# Side-chain requirements of a nanobody against a phage gp6-like connector protein

A protein surface that mixes charged, polar and aliphatic groups poses a chemical problem: a binder must cover its nonpolar parts without leaving the neighboring polar groups deprived of both water and partners. The largely helical site examined here, on a phage gp6-like head-tail connector protein, was such a surface.

Target sequence: MATTADQVLSDIKSYLHITWQDENTDKNLTGFINRGMARLQKTAGASLDFTVEDLPRELLFDYVRYANSQALEMFEKNFESELVSLHIEYQANSVDNSGGETTP

Starting nanobody (VHH): EVQLVESGGGLVQPGGSLTLSCAASGFDVSTSITAWYRQAPGKKRELVAAILTTGKTAYMDSVKGRFTISRDNAKNSVYLQMNSLRAEDTAVYYCARIDSSGYLTRSWGQGTLVTVSS

Co-folded model of the target and the binder:
Amino acid sequence: MATTADQVLSDIKSYLHITWQDENTDKNLTGFINRGMARLQKTAGASLDFTVEDLPRELLFDYVRYANSQALEMFEKNFESELVSLHIEYQANSVDNSGGETTP
Amino acid sequence: EVQLVESGGGLVQPGGSLTLSCAASGFDVSTSITAWYRQAPGKKRELVAAILTTGKTAYMDSVKGRFTISRDNAKNSVYLQMNSLRAEDTAVYYCARIDSSGYLTRSWGQGTLVTVSS
């Protein structure tokens, strides 16, 4: 089952030390969460479970932290090693894509 | 235009060694993640080894201790030293540029065949 933003939002707010309730804050973080999940699953080439205490969840939380601080361009640079590890670790579960068989 | 040209494949006996080379053009190997992938008949193409922009290396578990990826920035080239080769290492090996997200670039060479057989 695919992880939804609802499943991680409260934990991410806790990670970011956000103690207030604000609909606009929740909407913004939900957007960051959805983009982060899509981004990391593209890296892995597979669906990921962000509810398990493992590398995908750690990367998602830091993705949202960087996005929320308007520093997202630094996320890719600072987590290069972890993103490659994610790719390697999950390649056995990857969905076959057009790049895996031929180049255009 | 990004181009990667693999060479060095061949027929080798189990336990033997080969060195694969990847000559890159259209990008600097020092500023991109470059990786070796392999594809055996009927299997998905899989990442074997990567060298990061920092020079750090990463390997799939089945090749750790046997394969070594390296690069020569002056020649804009990447190498894969393969030791203690096994039959399951038989595949077409491809050099590829990976962006920082681990997403494979569209630029592949023709591949170089490695056959491990007695």

All structures were modeled, and every effect on binding was predicted rather than measured. Numbering is sequential along each chain, and mutations always refer to the binder.

## CDR3 and CDR2 against the target helices

The first design, L52H+S101Y, altered CDR2 Leu52, which lay against target Glu80, Ser81 and Val84, and CDR3 Ser101, whose backbone hydrogen-bonded to target Thr43. The pair made predicted binding weaker than at the start. No reliable binding geometry emerged, so neither new ring could be singled out.

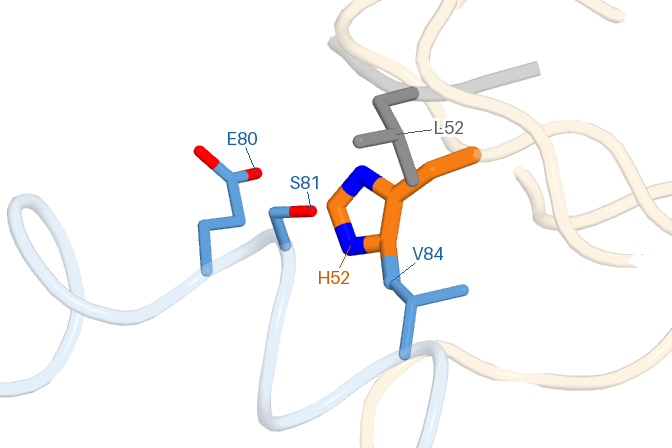
L52H is shown beside target Glu80, Ser81 and Val84, with the old side chain gray, the new one orange and target residues blue. These views use one predicted model apiece and draw its polar contacts as dashes; the text follows the consensus of the predictions, so the two can differ.

T53E+S101W changed Ser101 again, along with Thr53, which hydrogen-bonded to target Glu80 through both backbone and side chain. These mutations compromised predicted affinity. The pose was uncertain, but repulsion between glutamates and the bulk of tryptophan were both plausible causes.

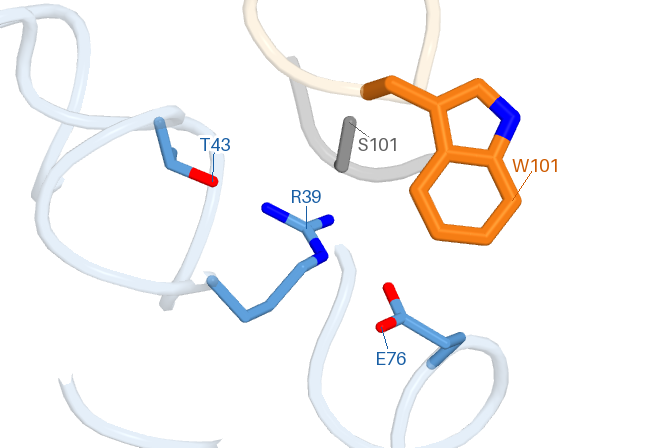
S101W is shown with target Arg39, Thr43 and Glu76.

R106Y replaced a CDR3 arginine that only grazed target Thr103. This binder was predicted to underperform the starting design. It could not be placed with confidence, which so marginal a contact did not explain.

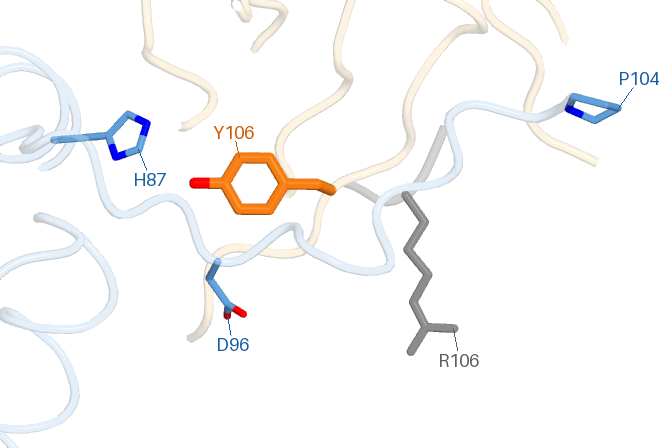
R106Y is shown with target His87, Asp96 and Pro104.

S100L+Y103I altered two CDR3 residues: Ser100, which scarcely reached target Arg39, Glu76 and Leu83, and Tyr103, which rested on target Lys42. Modeled binding strength was far higher than at the start, and both mutations were carried forward. Leu100 packed against target Glu80 and Leu83, while Ile103 retained the Lys42 contact. Leucine probably buried surface that serine was too small to cover, although the two mutations were not tested separately.

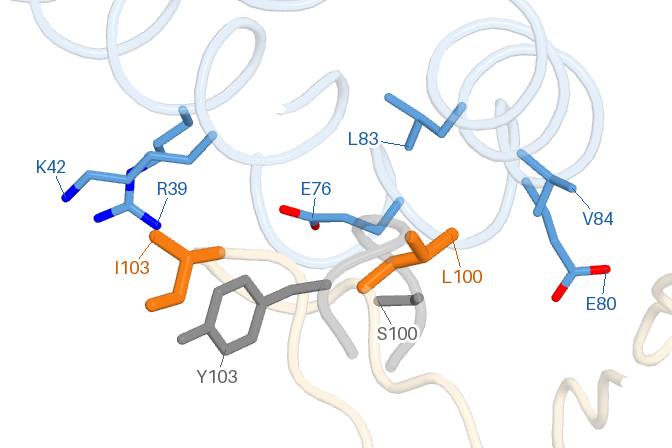
S100L+Y103I is shown with target Lys42, Glu76, Glu80 and Leu83.

A58L enlarged a CDR2 alanine that made only glancing contact with target Val84 and Ile88. It made predicted binding stronger and was kept. Leu58 settled against Val84, suggesting that its longer side chain closed a gap between nonpolar surfaces.

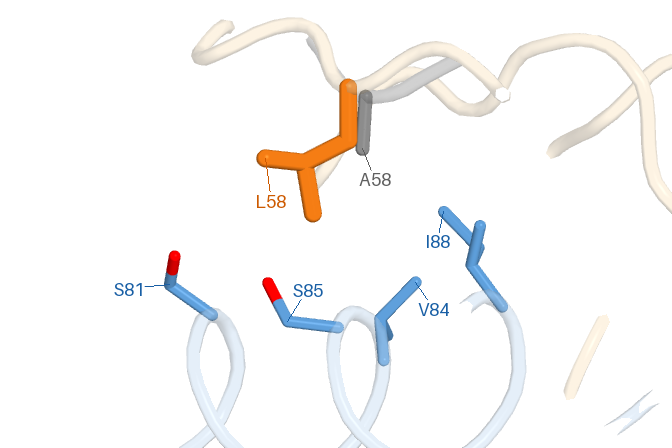
A58L is shown with target Ser81, Val84, Ser85 and Ile88.

## The surface around target Glu80

T53Y+R106A replaced Thr53, still hydrogen-bonded to target Glu80, and Arg106, which now formed a salt bridge with target Glu101. The mutations severely compromised computed affinity relative to the best design so far. No dependable pose was obtained; tyrosine may have been too long to reproduce threonine's close-range hydrogen bonding.

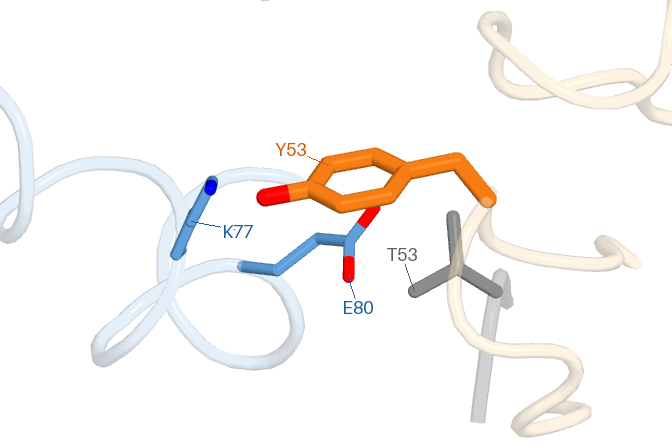
T53Y is shown with target Lys77 and Glu80.

L100K introduced a positive charge where leucine had contacted target Glu80 and Leu83. The binder was predicted to fall far short of the best design so far. Lys100 merely brushed target Glu76, and binder Gly102, Leu104 and Arg106 lost their respective contacts with target Arg39, Thr43 and Glu101. Despite the nearby acids, this position appeared to need nonpolar packing, which may also have seated the rest of CDR3.

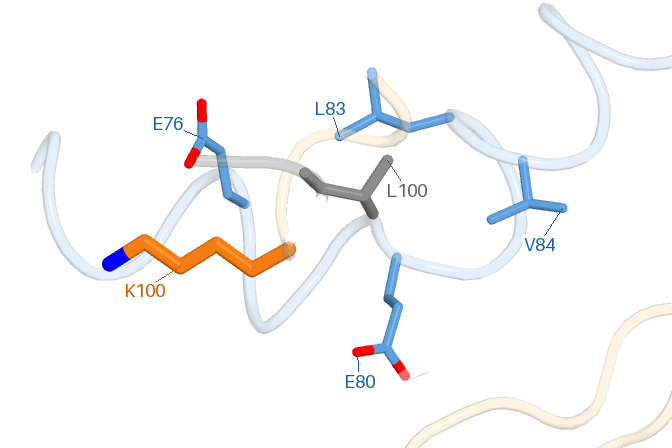
L100K is shown with target Glu76, Glu80, Leu83 and Val84.

L52Y+T53Y placed aromatic rings at two adjacent CDR2 positions that together covered target Glu80, Ser81 and Val84. Computed binding strength was much lower than for the best design so far. The complex was poorly defined, possibly because the loop lay too close to the helix to accommodate both rings.

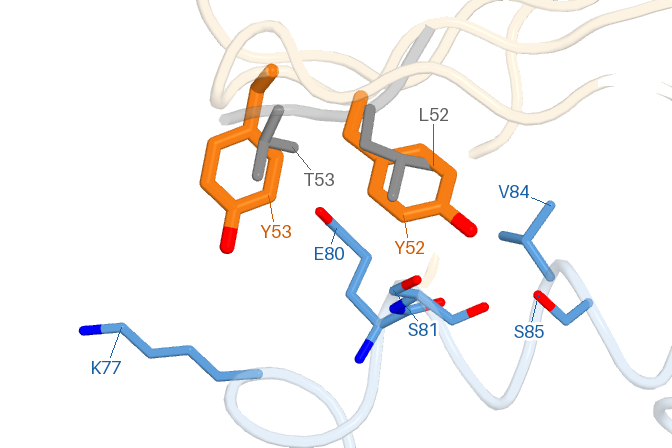
L52Y+T53Y is overlaid on the earlier design's pose, with target Glu80, Ser81 and Val84.

I33F+K56R changed CDR1 Ile33, which leaned on target Glu80, and CDR2 Lys56, which hydrogen-bonded to target Ser81. Together they made predicted binding much weaker. Without a trustworthy pose, crowding by either larger side chain remained a conjecture.

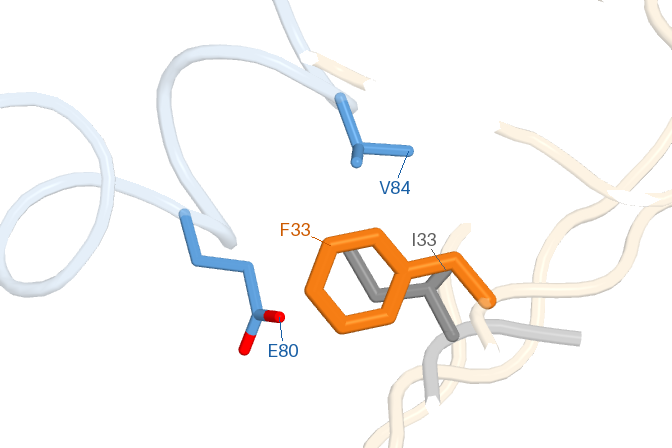
I33F is shown with target Glu80 and Val84.

L52N exchanged the leucine spanning target Glu80, Ser81 and Val84 for a polar residue of similar shape. This single mutation sharply reduced predicted affinity and left the binder's placement unresolved. An amide is costly to bury without hydrogen-bond partners, so hydrophobicity probably mattered here.

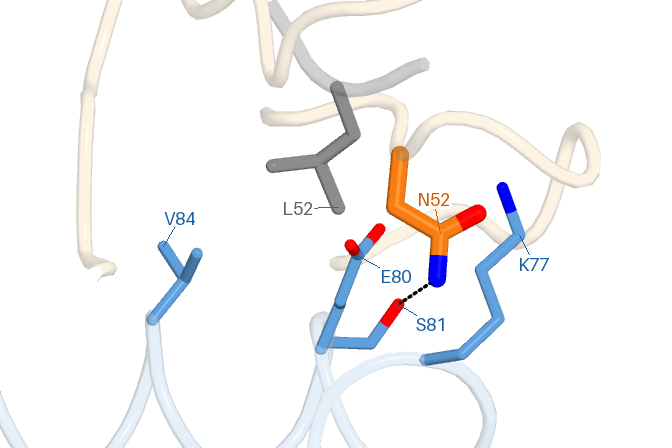
L52N is shown with target Lys77, Glu80, Ser81 and Val84.

## The later CDR3 residues and the CDR2 flank

I103Y+R106A restored tyrosine where isoleucine contacted target Lys42 and removed the arginine paired with target Glu101. The binder was predicted to outperform the best design so far, and both mutations were retained. Tyr103 lay against Lys42, and Ala106 hardly reached target Thr103. Elsewhere, binder Leu100 gained contact with target Val84, while framework Tyr37 lost its hydrogen bond to target His87. The salt bridge thus appeared dispensable, pointing toward T53Y as the likelier liability in T53Y+R106A, though the present gain could not be assigned to either mutation.

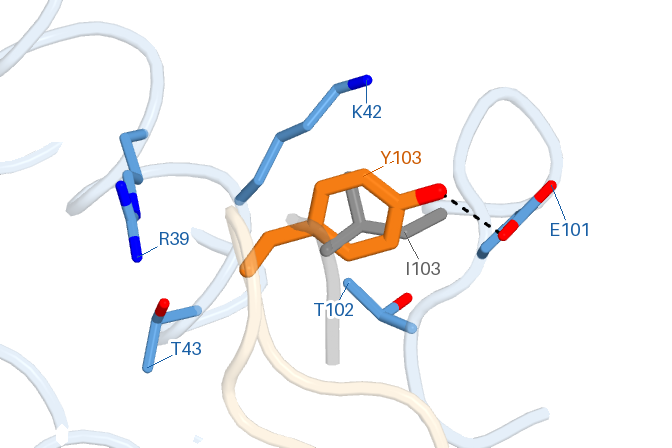
I103Y is shown with target Arg39, Lys42, Thr43 and Glu101.

L58W+L104S enlarged Leu58, which touched target Ser81 and Val84, and shortened CDR3 Leu104, which touched target Thr43 and His87. Modeled binding strength fell far below that of the best design so far. No pose was well supported; excess bulk at position 58, lost nonpolar contact at 104, or both could have been responsible.

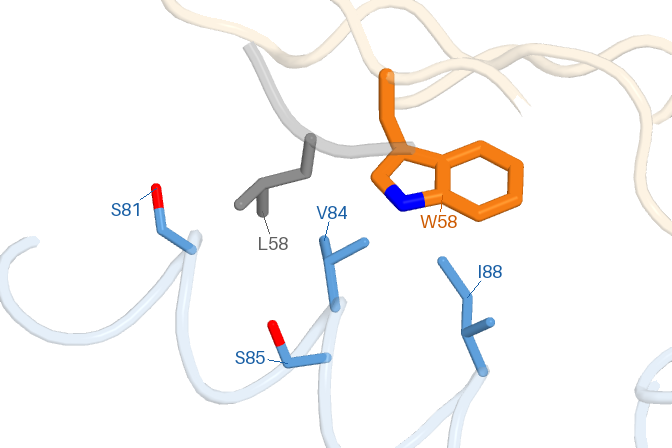
L58W is shown with target Ser81, Val84, Ser85 and Ile88.

L58F+L104F replaced the same two leucines with hydrophobic rings. This made predicted binding much weaker. Yet Phe58 extended its contacts to target Ser85 and Ile88, Phe104 kept the partners of Leu104, and binder Tyr37 regained its bond to target His87. Binder Leu100 did lose target Val84, hinting at a shifted fit, but the contacts did not explain so large a decline.

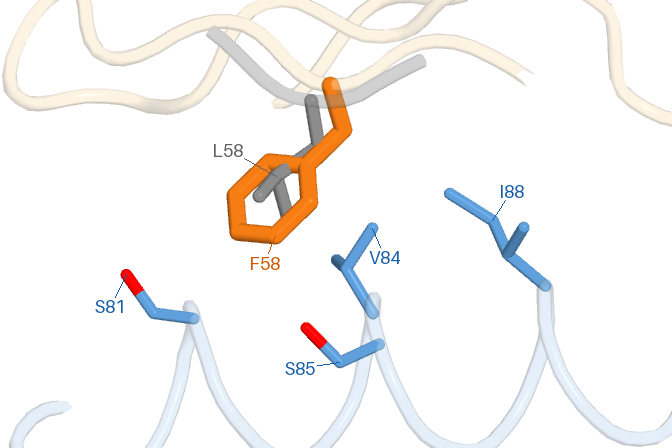
L58F is shown with target Ser81, Val84, Ser85 and Ile88.

K56S+T105E altered Lys56, the hydrogen-bond partner of target Ser81, and CDR3 Thr105, which had no persistent target contact. The mutations left predicted affinity about unchanged and were not adopted. Neither new residue engaged the target steadily, and binder Leu100 again lost target Val84. Neither that contact nor the Lys56 bond therefore seemed essential.

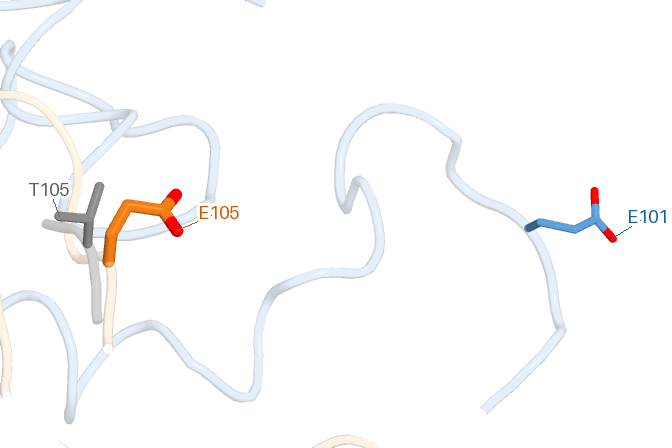
T105E is shown with target Glu101.

## Contacts around target Val84 and His87

I33N+L104N put amides in place of Ile33, which contacted target Glu80 and Val84, and Leu104, which contacted target Thr43 and His87. In the models, the binder greatly underperformed the best design so far. It had no convincing pose, consistent with a loss of hydrophobic burial at one or both positions.

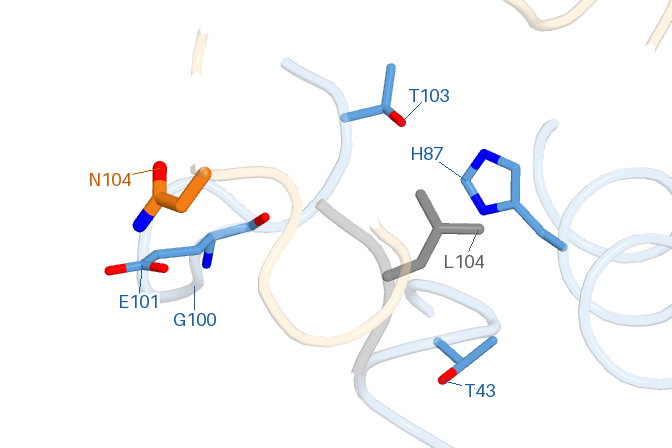
L104N is overlaid on the earlier design's pose, with target Thr43, His87 and Thr103.

L52T+T105N changed Leu52, still against target Glu80, Ser81 and Val84, and the unengaged Thr105. Predicted binding strength was lower than for the best design so far. Thr52 kept Glu80 and Ser81 but no longer reached Val84. Binder Lys56 traded its hydrogen bond to target Ser81 for simple packing, and binder Leu100 lost target Glu76 and Val84. Reduced coverage by the shorter threonine was a likely cause, although T105N could have contributed.

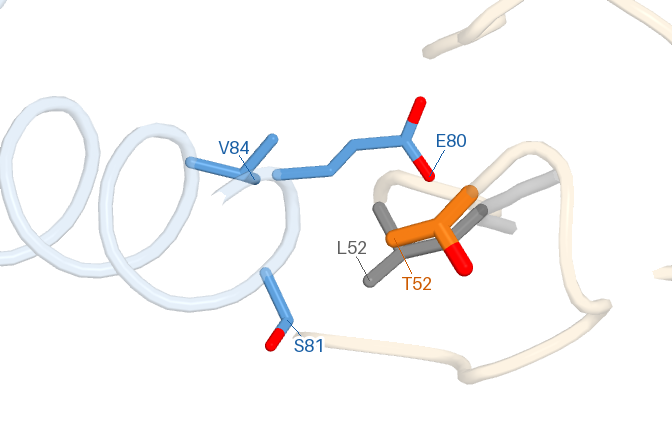
L52T is shown with target Glu80, Ser81 and Val84.

L52N+S101R replaced the same leucine together with Ser101, by then only lightly touching target Arg39 and Glu76. The pair made predicted binding far weaker. The pose was unreliable, as with L52N alone, so an arginine near target Glu76 apparently could not compensate for the missing leucine.

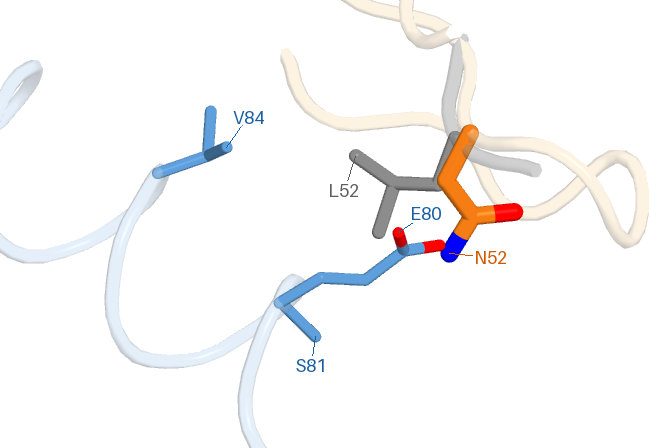
L52N is overlaid on the earlier design's pose, with target Glu80, Ser81 and Val84.

L52G removed the side chain covering target Glu80, Ser81 and Val84 altogether. The mutation greatly compromised computed affinity, and no credible complex emerged. Glycine presumably gave up the nonpolar contact and may also have loosened CDR2.

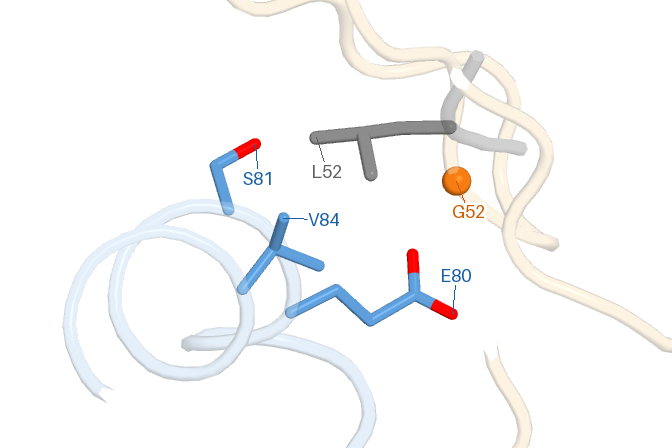
L52G is shown with target Glu80, Ser81 and Val84.

## The whole interface

The best design overall differed from the start by A58L+S100L+R106A, with position 103 back to tyrosine. Its predicted binding was far better than that of the starting design, and its interface was modeled with moderate confidence.

Final sequence: EVQLVESGGGLVQPGGSLTLSCAASGFDVSTSITAWYRQAPGKKRELVAAILTTGKTLYMDSVKGRFTISRDNAKNSVYLQMNSLRAEDTAVYYCARIDLSGYLTASWGQGTLVTVSS

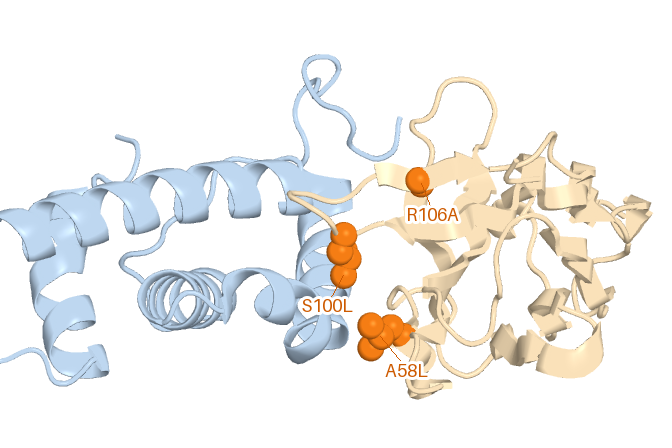
The final complex is shown with the target pale blue, the binder pale orange and side chains that differ from the start as orange spheres.

The predictions favored medium-sized aliphatic side chains along the target's helical face from Glu76 to Ile88. Binder Ile33, Leu52, Leu58 and Leu100 converged on target Val84, while binder Leu104 and framework Leu47 covered target His87. Single mutations supported leucine most directly at positions 52, 58 and 100. Around this core, the favored binder kept the small, hydroxyl-bearing Thr53 bonded to target Glu80, the Gly102 backbone bonded to target Arg39 and Glu76, and Tyr103 against target Lys42. Binder positions 56 and 105 appeared more tolerant, and position 106 did not seem to need its salt bridge.

The predictions argued against shrinking Leu52 or making it polar, and against lysine at position 100. Designs with aromatic residues at 33, 52, 53, 58, 101 or 104, or polar residues at 33 or 104, also fared worse, although those mutations were only tested in pairs. Overall, the models favored a close aliphatic fit bordered by hydrogen bonds over added bulk or a greater number of contacts.